# Reshaping a minibinder for cyclic pyranopterin monophosphate synthase

A lone aspartate sits near one end of a largely hydrophobic helix on our target, cyclic pyranopterin monophosphate synthase. That helix, with nearby loops and a strand, forms the site for an 88-residue minibinder.

Target: MTDERGFSHLDSQGKARMVDVSDKDKTNREAVAAGFIGMQPDTMKLLVQGAPKGDVLAVARVAGIMAAKQTQQLIPLCHNVPLTSVSVDFSLDTFKNRVAIQATAKCTWNTGVEMEALTAVSVAALTIYDMCKAVDRGMVIGEIRLLKKTGGCSGSFDAETNI

Starting binder: GRESREELRERFDRLRAEIYEKIYELAQILINFTPESRPEFDRLMDEARRLLEELKAVAAAMGGDTAEAQYSMILHLAELLLKQGRRQ

A model of the two together, with the target as the first chain:
Amino acid sequence: MTDERGFSHLDSQGKARMVDVSDKDKTNREAVAAGFIGMQPDTMKLLVQGAPKGDVLAVARVAGIMAAKQTQQLIPLCHNVPLTSVSVDFSLDTFKNRVAIQATAKCTWNTGVEMEALTAVSVAALTIYDMCKAVDRGMVIGEIRLLKKTGGCSGSFDAETNI
Amino acid sequence: GRESREELRERFDRLRAEIYEKIYELAQILINFTPESRPEFDRLMDEARRLLEELKAVAAAMGGDTAEAQYSMILHLAELLLKQGRRQ
Repeated sequence: MTDERGFSHLDSQGKARMVDVSDKDKTNREAVAAGFIGMQPDTMKLLVQGAPKGDVLAVARVAGIMAAKQTQQLIPLCHNVPLTSVSVDFSLDTFKNRVAIQATAKCTWNTGVEMEALTAVSVAALTIYDMCKAVDRGMVIGEIRLLKKTGGCSGSFDAETNI
Repeated sequence: GRESREELRERFDRLRAEIYEKIYELAQILINFTPESRPEFDRLMDEARRLLEELKAVAAAMGGDTAEAQYSMILHLAELLLKQGRRQ
């Protein structure tokens, strides 16, 4: 989408504006985003063992959910979208020493929820970083991306099929 | 006391899991909050508070910094959701 006609958030006078969606139908919209946070083996071991930081993933899940609701406050030109659900899920890869993060956002609205899903992943990752940084300042947040969207007039997107 | 250290740890872990489920449900309600959501939000918050009082007592009986720190973190998260619910 980066090679289409110009930037979407500017009018003919170069002033910032939100994209006009008043002509679009309300549909059921879903977006799935993913990312990871990589860490040292010892940090992963502490995360798995559940000591004082055993609640890290529980807190990060809530942080991601709440961040999705606040996306338009963080990304100034995004529409305020009436989300119907947000989930944030984690998968621990002790072989690669990273936490895979996935967020799913849903609404019935006239614009999609890609930014809400991406924001949820991002803030969940930042929360894991914040809670573990005393023992691992070298953690790397990476590969934050859209995996899937459905329900818009432009059709669906699925990163595995590049459609 | 009446509960072994192992029994206290088990009860502490069960309470933590239960409270996190309430917190998750509260967060889901906040995503799509309507006036009709208020009674369920308040009910879940009251349940979470009761469980947190229990968790505090178990943490005190267990002693040590770990249980107190986990209690304090969960309390803070519940208070954050309460504050967001009042803004609705």

The binder presents its first and third helices to the site. Each mutant is built from and compared with the baseline, the best design so far, and every swap is in the binder. All structures and outcomes here come from a prediction model, so real binding may differ.

## Mutant 1: p.Ala27Asn, p.Leu81Asn, p.Gln88Asn

This mutant comes out far behind in the prediction, with no reliable pose. In the baseline, Ala27 on the first helix grazes the target's Val62 and Ile65, while Leu81 on the third rests against its Met66. Polar amides probably suit these greasy neighbours poorly. The terminal Gln88 has no stable contact to lose.

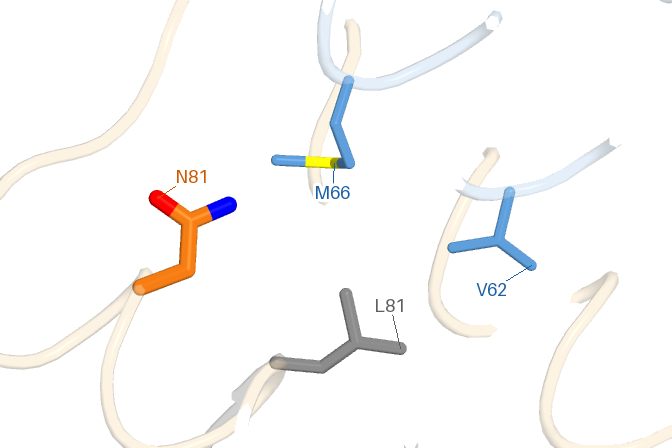
The p.Leu81Asn swap overlaid on the baseline pose near Val62 and Met66, with the old side chain gray, the new one orange and target residues blue. Here and below, any dashes link polar atoms that lie close in one sampled model; the text goes by what most predictions agree on, which may be fewer bonds.

## Mutant 2: p.Gln70Ser, p.Ile74Ala, p.Gln84Glu

The prediction is about level, so the baseline stays. Binder position 70 trades a hydrogen bond to the target's Ala51 backbone for one to its Asp55, while positions 74 and 84 remain peripheral. The binder's Ile31 loses a backbone hydrogen bond to target Lys69, and Leu81 leaves target Met66. Gains and losses may cancel.

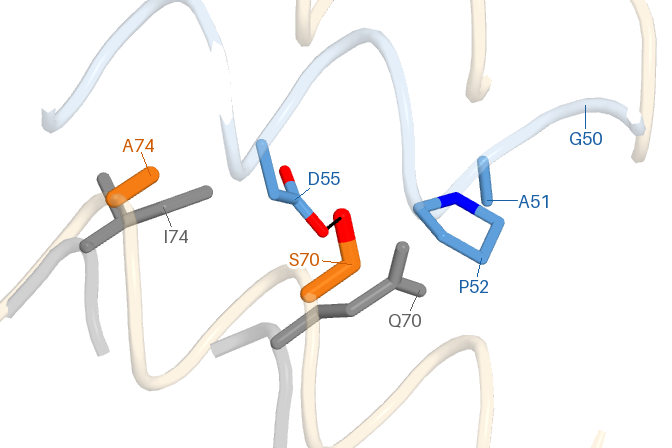
The p.Gln70Ser and p.Ile74Ala swaps with target Ala51, Pro52 and Asp55.

## Mutant 3: p.Gln28Tyr, p.Leu77Met, p.Leu81Trp

The modelled interaction gets much weaker, and the binder's placement becomes uncertain. Tyrosine replaces the amide that hydrogen-bonds to the target's Val86 backbone. The other swaps reshape leucines lying against target Val62 and Met66, where tryptophan may be too bulky.

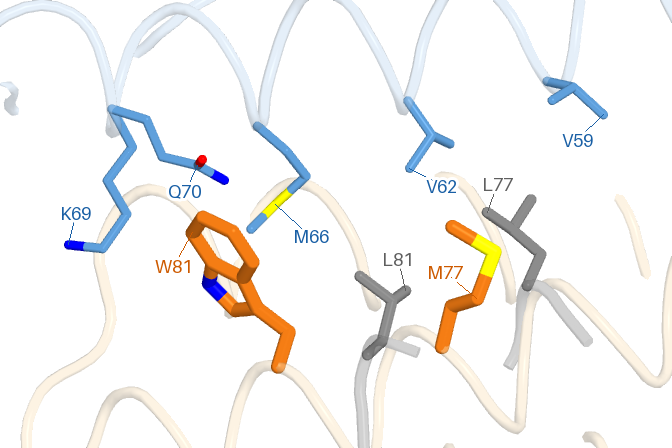
The p.Leu81Trp and p.Leu77Met swaps overlaid on the baseline pose near target Val59, Val62 and Met66.

## Mutant 4: p.Tyr24Phe, p.Ala27Gly, p.Leu30Tyr

These swaps land far behind in the prediction. Phe24 keeps the tyrosine's contacts with target Arg61 and Ile65, and Tyr30 gains packing on target Met66 and Lys69, plus a backbone hydrogen bond to the latter. Gly27 loses a light touch on target Val62. The contacts hardly explain such a drop, though glycine could destabilize the first helix.

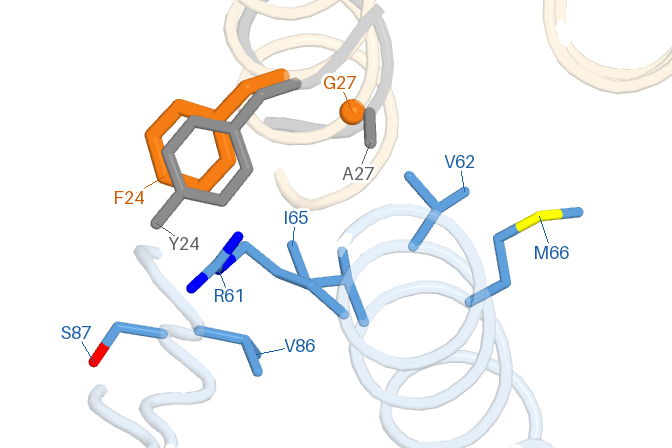
The p.Tyr24Phe and p.Ala27Gly swaps with target Arg61, Val62 and Ile65.

## Mutant 5: p.Tyr20Phe, p.Tyr24Phe, p.Ala27Asp

Here the modelled interaction weakens sharply, leaving no trustworthy pose. Phe20 lacks the hydroxyl that bonds to the target's Asp55, and Asp27 puts a charge beside its Val62 and Ile65. Either could be costly. Phe24 retains the ring that lies against target Arg61 in the baseline.

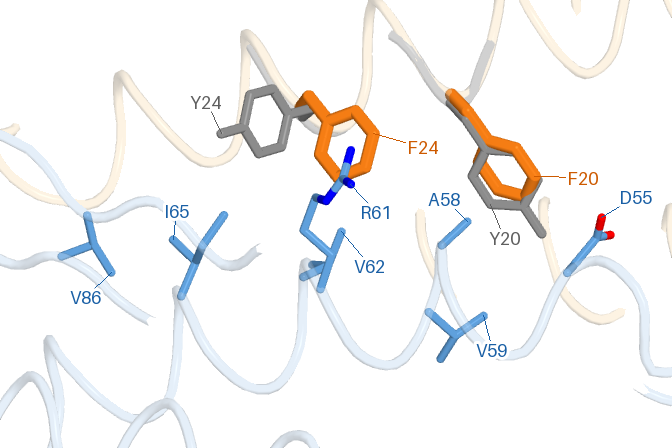
The p.Tyr20Phe and p.Tyr24Phe swaps overlaid on the baseline pose near target Asp55, Ala58 and Arg61.

## Mutant 6: p.Leu80Tyr, p.Gln88Glu

The pair comes out ahead in the prediction and becomes the baseline. Neither original residue has a steady target contact. Now Tyr80 lays its ring against the target's Met66, and Glu88 forms a salt bridge with its Lys69. Together they seem to outweigh the loss of the binder's Ile31 backbone bond to that lysine.

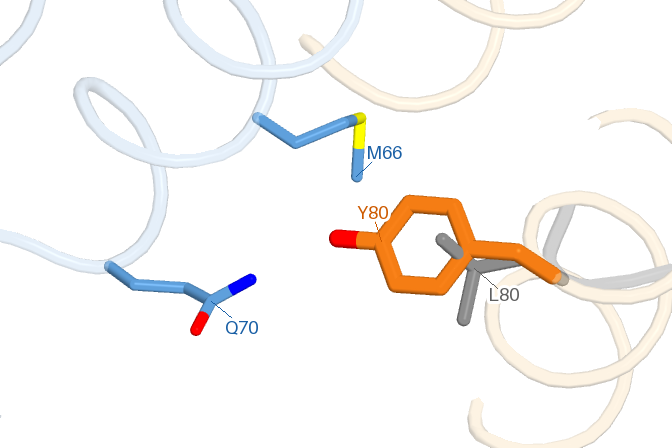
The p.Leu80Tyr swap with target Met66 and Gln70.

## Mutant 7: p.Ile23Arg, p.Ala27Lys, p.Leu77Val

The prediction puts this mutant far behind, without a dependable pose. Long, charged side chains replace residues that brush the target's hydrophobic Val62, Ile65 and Met66, and burying those charges is likely expensive. Valine may also fall short of target Val59 and Val62, which Leu77 covers.

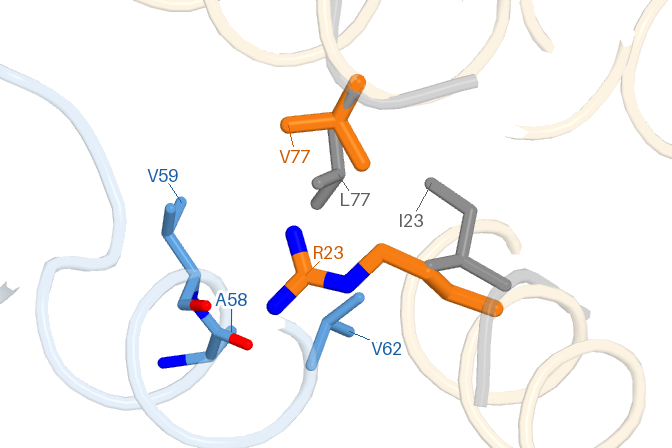
The p.Leu77Val and p.Ile23Arg swaps overlaid on the baseline pose near target Ala58, Val59 and Val62.

## Mutant 8: p.Ile31Val, p.Gln70Ser, p.His76Lys

The modelled interaction gets stronger, and all three swaps carry forward. Val31 gives up target Ile65 but still nestles against Leu83, Ser85 and Val86. The binder's Gln70 only skims the target's loop in the baseline, whereas Ser70 packs against Pro52 and hydrogen-bonds to Asp55. Position 76 stays out of contact. The serine is a plausible contributor, although mutant 2 includes it without a net gain.

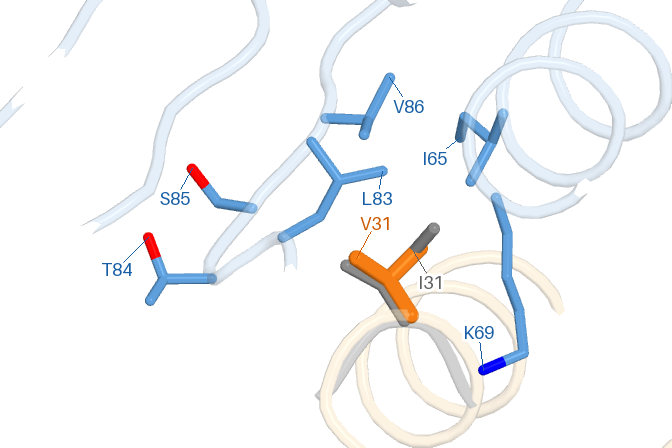
The p.Ile31Val swap with target Ile65, Leu83, Ser85 and Val86.

## Mutant 9: p.Tyr20Phe, p.Leu30Phe, p.Leu77Asp

This combination falls far behind in the prediction. Phe20 adds target Val59 to its packing but cannot hydrogen-bond to Asp55. Phe30 packs against target Lys69 yet loses the backbone bond to it. Asp77 lets go of target Val62 and holds a charge against Val59, probably a poor match. New contacts elsewhere, including a hydrogen bond from binder Tyr80 to target Gln70, do not compensate.

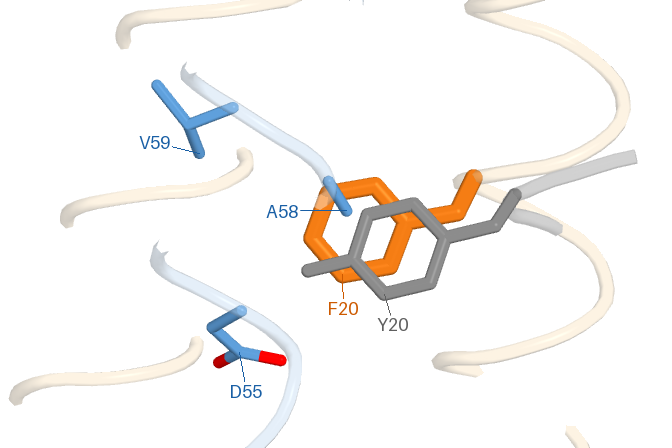
The p.Tyr20Phe swap with target Asp55, Ala58 and Val59.

## Mutant 10: p.Ser4Thr, p.Tyr24Phe, p.Met73Thr

Ahead in the prediction, this mutant takes over as the baseline. Phe24 covers target Ala58, Arg61 and Val62 just as tyrosine does, so the hydroxyl looks dispensable. Thr73 only grazes target Asp55, Val59 and Met131, where methionine packs, and loop position 4 stays off the interface. The contacts do not explain the gain, but it suggests that Phe24 is not the main problem in mutants 4 and 5.

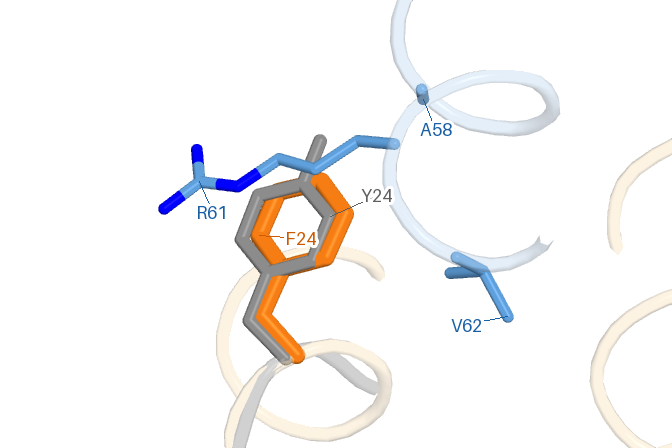
The p.Tyr24Phe swap with target Ala58, Arg61 and Val62.

## Mutant 11: p.Phe24Tyr, p.Gln28Ile, p.Ile74Arg

The modelled interaction becomes far weaker, and no convincing pose emerges. Tyr24 works in earlier baselines, which shifts suspicion to the other swaps. Ile28 cannot make glutamine's hydrogen bond to the target's Val86 backbone, and Arg74 adds bulk and charge where isoleucine just brushes target Asp55.

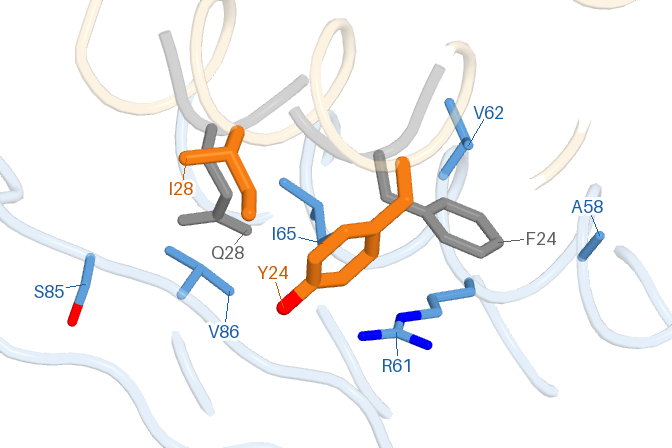
The p.Phe24Tyr and p.Gln28Ile swaps overlaid on the baseline pose near target Arg61, Ile65 and Val86.

## Mutant 12: p.Leu30Phe, p.Val31Leu, p.Leu77Met

These swaps come out behind in the prediction. Phe30 adds packing on target Lys69, Leu31 reaches target Ile65, and Met77 keeps leucine's partners. However, the binder's Asn32, Ser70 and Tyr80 lose their packing on target Thr84, Pro52 and Val62, respectively. The altered side chains may nudge the binder out of its seat.

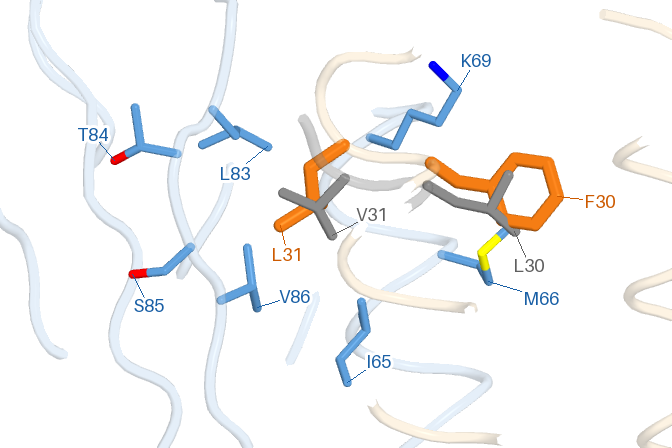
The p.Val31Leu and p.Leu30Phe swaps with target Ile65, Met66, Lys69 and Leu83.

## Mutant 13: p.Leu30Gln, p.Asn32Lys

The modelled interaction gets weaker, although the partners are unchanged. Gln30 still meets target Met66 and bonds through its backbone to Lys69, while Lys32, in the loop after the first helix, still touches target Thr84. Perhaps glutamine covers methionine less well, or the added positive charge is unwelcome near Lys69.

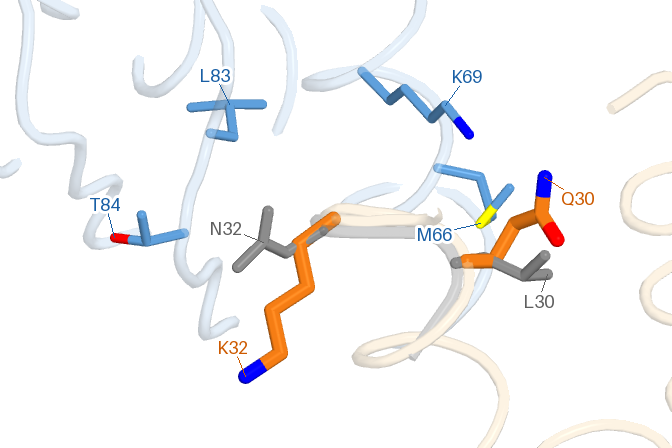
The p.Leu30Gln and p.Asn32Lys swaps with target Met66, Lys69 and Thr84.

## Mutant 14: p.Tyr20Arg, p.Leu30Tyr, p.Val31His

This mutant trails far behind in the prediction, with its pose unresolved. Arginine could pair with the target's Asp55, but it removes the ring lying against Ala58. Larger, more polar rings at positions 30 and 31 may also crowd target Met66, Leu83 and Val86.

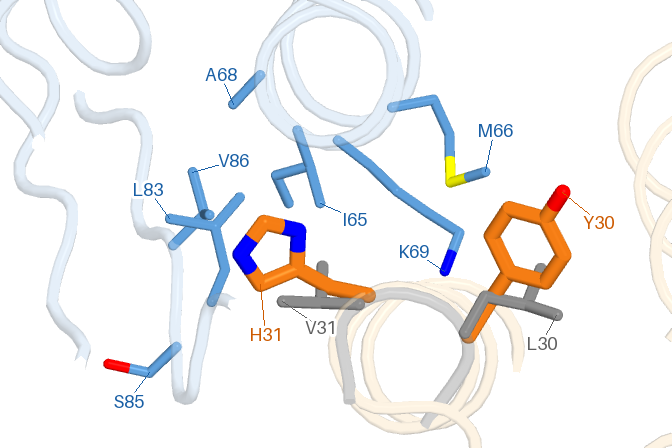
The p.Val31His and p.Leu30Tyr swaps overlaid on the baseline pose near target Met66, Lys69, Leu83 and Val86.

## Mutant 15: p.Tyr20Trp, p.Val31Ile, p.Asn32Leu

The prediction places this set behind the baseline. Trp20 preserves the hydrogen bond to target Asp55 and reaches Val59. Ile31 trades target Ser85 for Ile65, Thr84 and a backbone bond to Lys69, while Leu32 stays on Thr84. The binder's Ala27 and Tyr80, though, lose their packing on target Ile65 and Val62, so extra bulk may loosen the central fit.

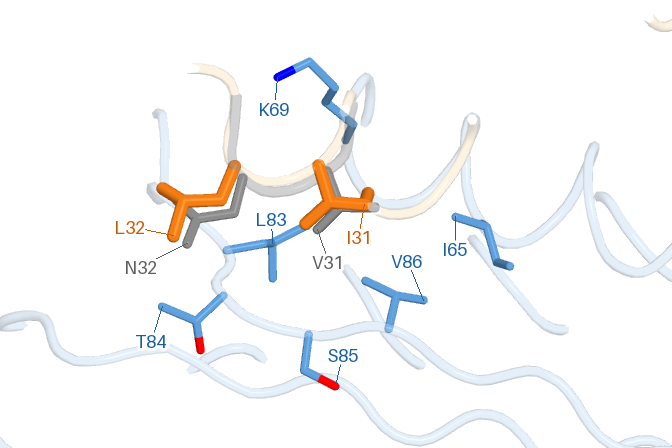
The p.Val31Ile and p.Asn32Leu swaps with target Ile65, Leu83, Thr84 and Val86.

## What this target wants

The best design is mutant 10, which also carries the swaps of mutants 6 and 8. It comes out far ahead of the start in the prediction, with a confidently modelled interface.

Final binder: GRETREELRERFDRLRAEIYEKIFELAQILVNFTPESRPEFDRLMDEARRLLEELKAVAAAMGGDTAEASYSTILKLAEYLLKQGRRE

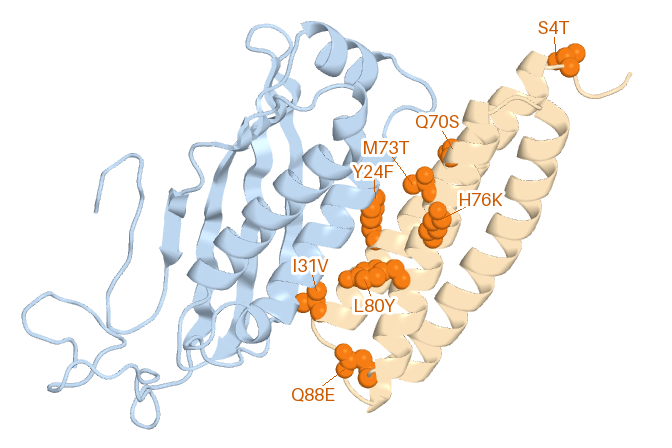
The final complex, with the target pale blue, the binder pale orange and side chains that differ from the start as orange spheres.

The predictions favor polar partners around the target's Asp55: a salt bridge from binder Arg16 and hydrogen bonds from Tyr20 and Ser70. At the site's other end, they favor an amide at binder position 28 for the Val86 backbone and an acid at 88 for Lys69.

Between these anchors, the target's Ala58, Val59, Val62, Ile65 and Met66 suit a fitted hydrophobic surface: binder rings at 24 and 80, a small Ala27, and leucines at 30, 77 and 81. A compact Val31 meets the target's Leu83, Ser85 and Val86.

The predictions argue against putting charged or polar side chains on that hydrophobic patch, discarding the hydrogen bonds of Tyr20 or Gln28, and enlarging positions 30 and 31 just to add contacts. Because every mutant combines swaps, these preferences are inferred from patterns, and none is established for a single residue.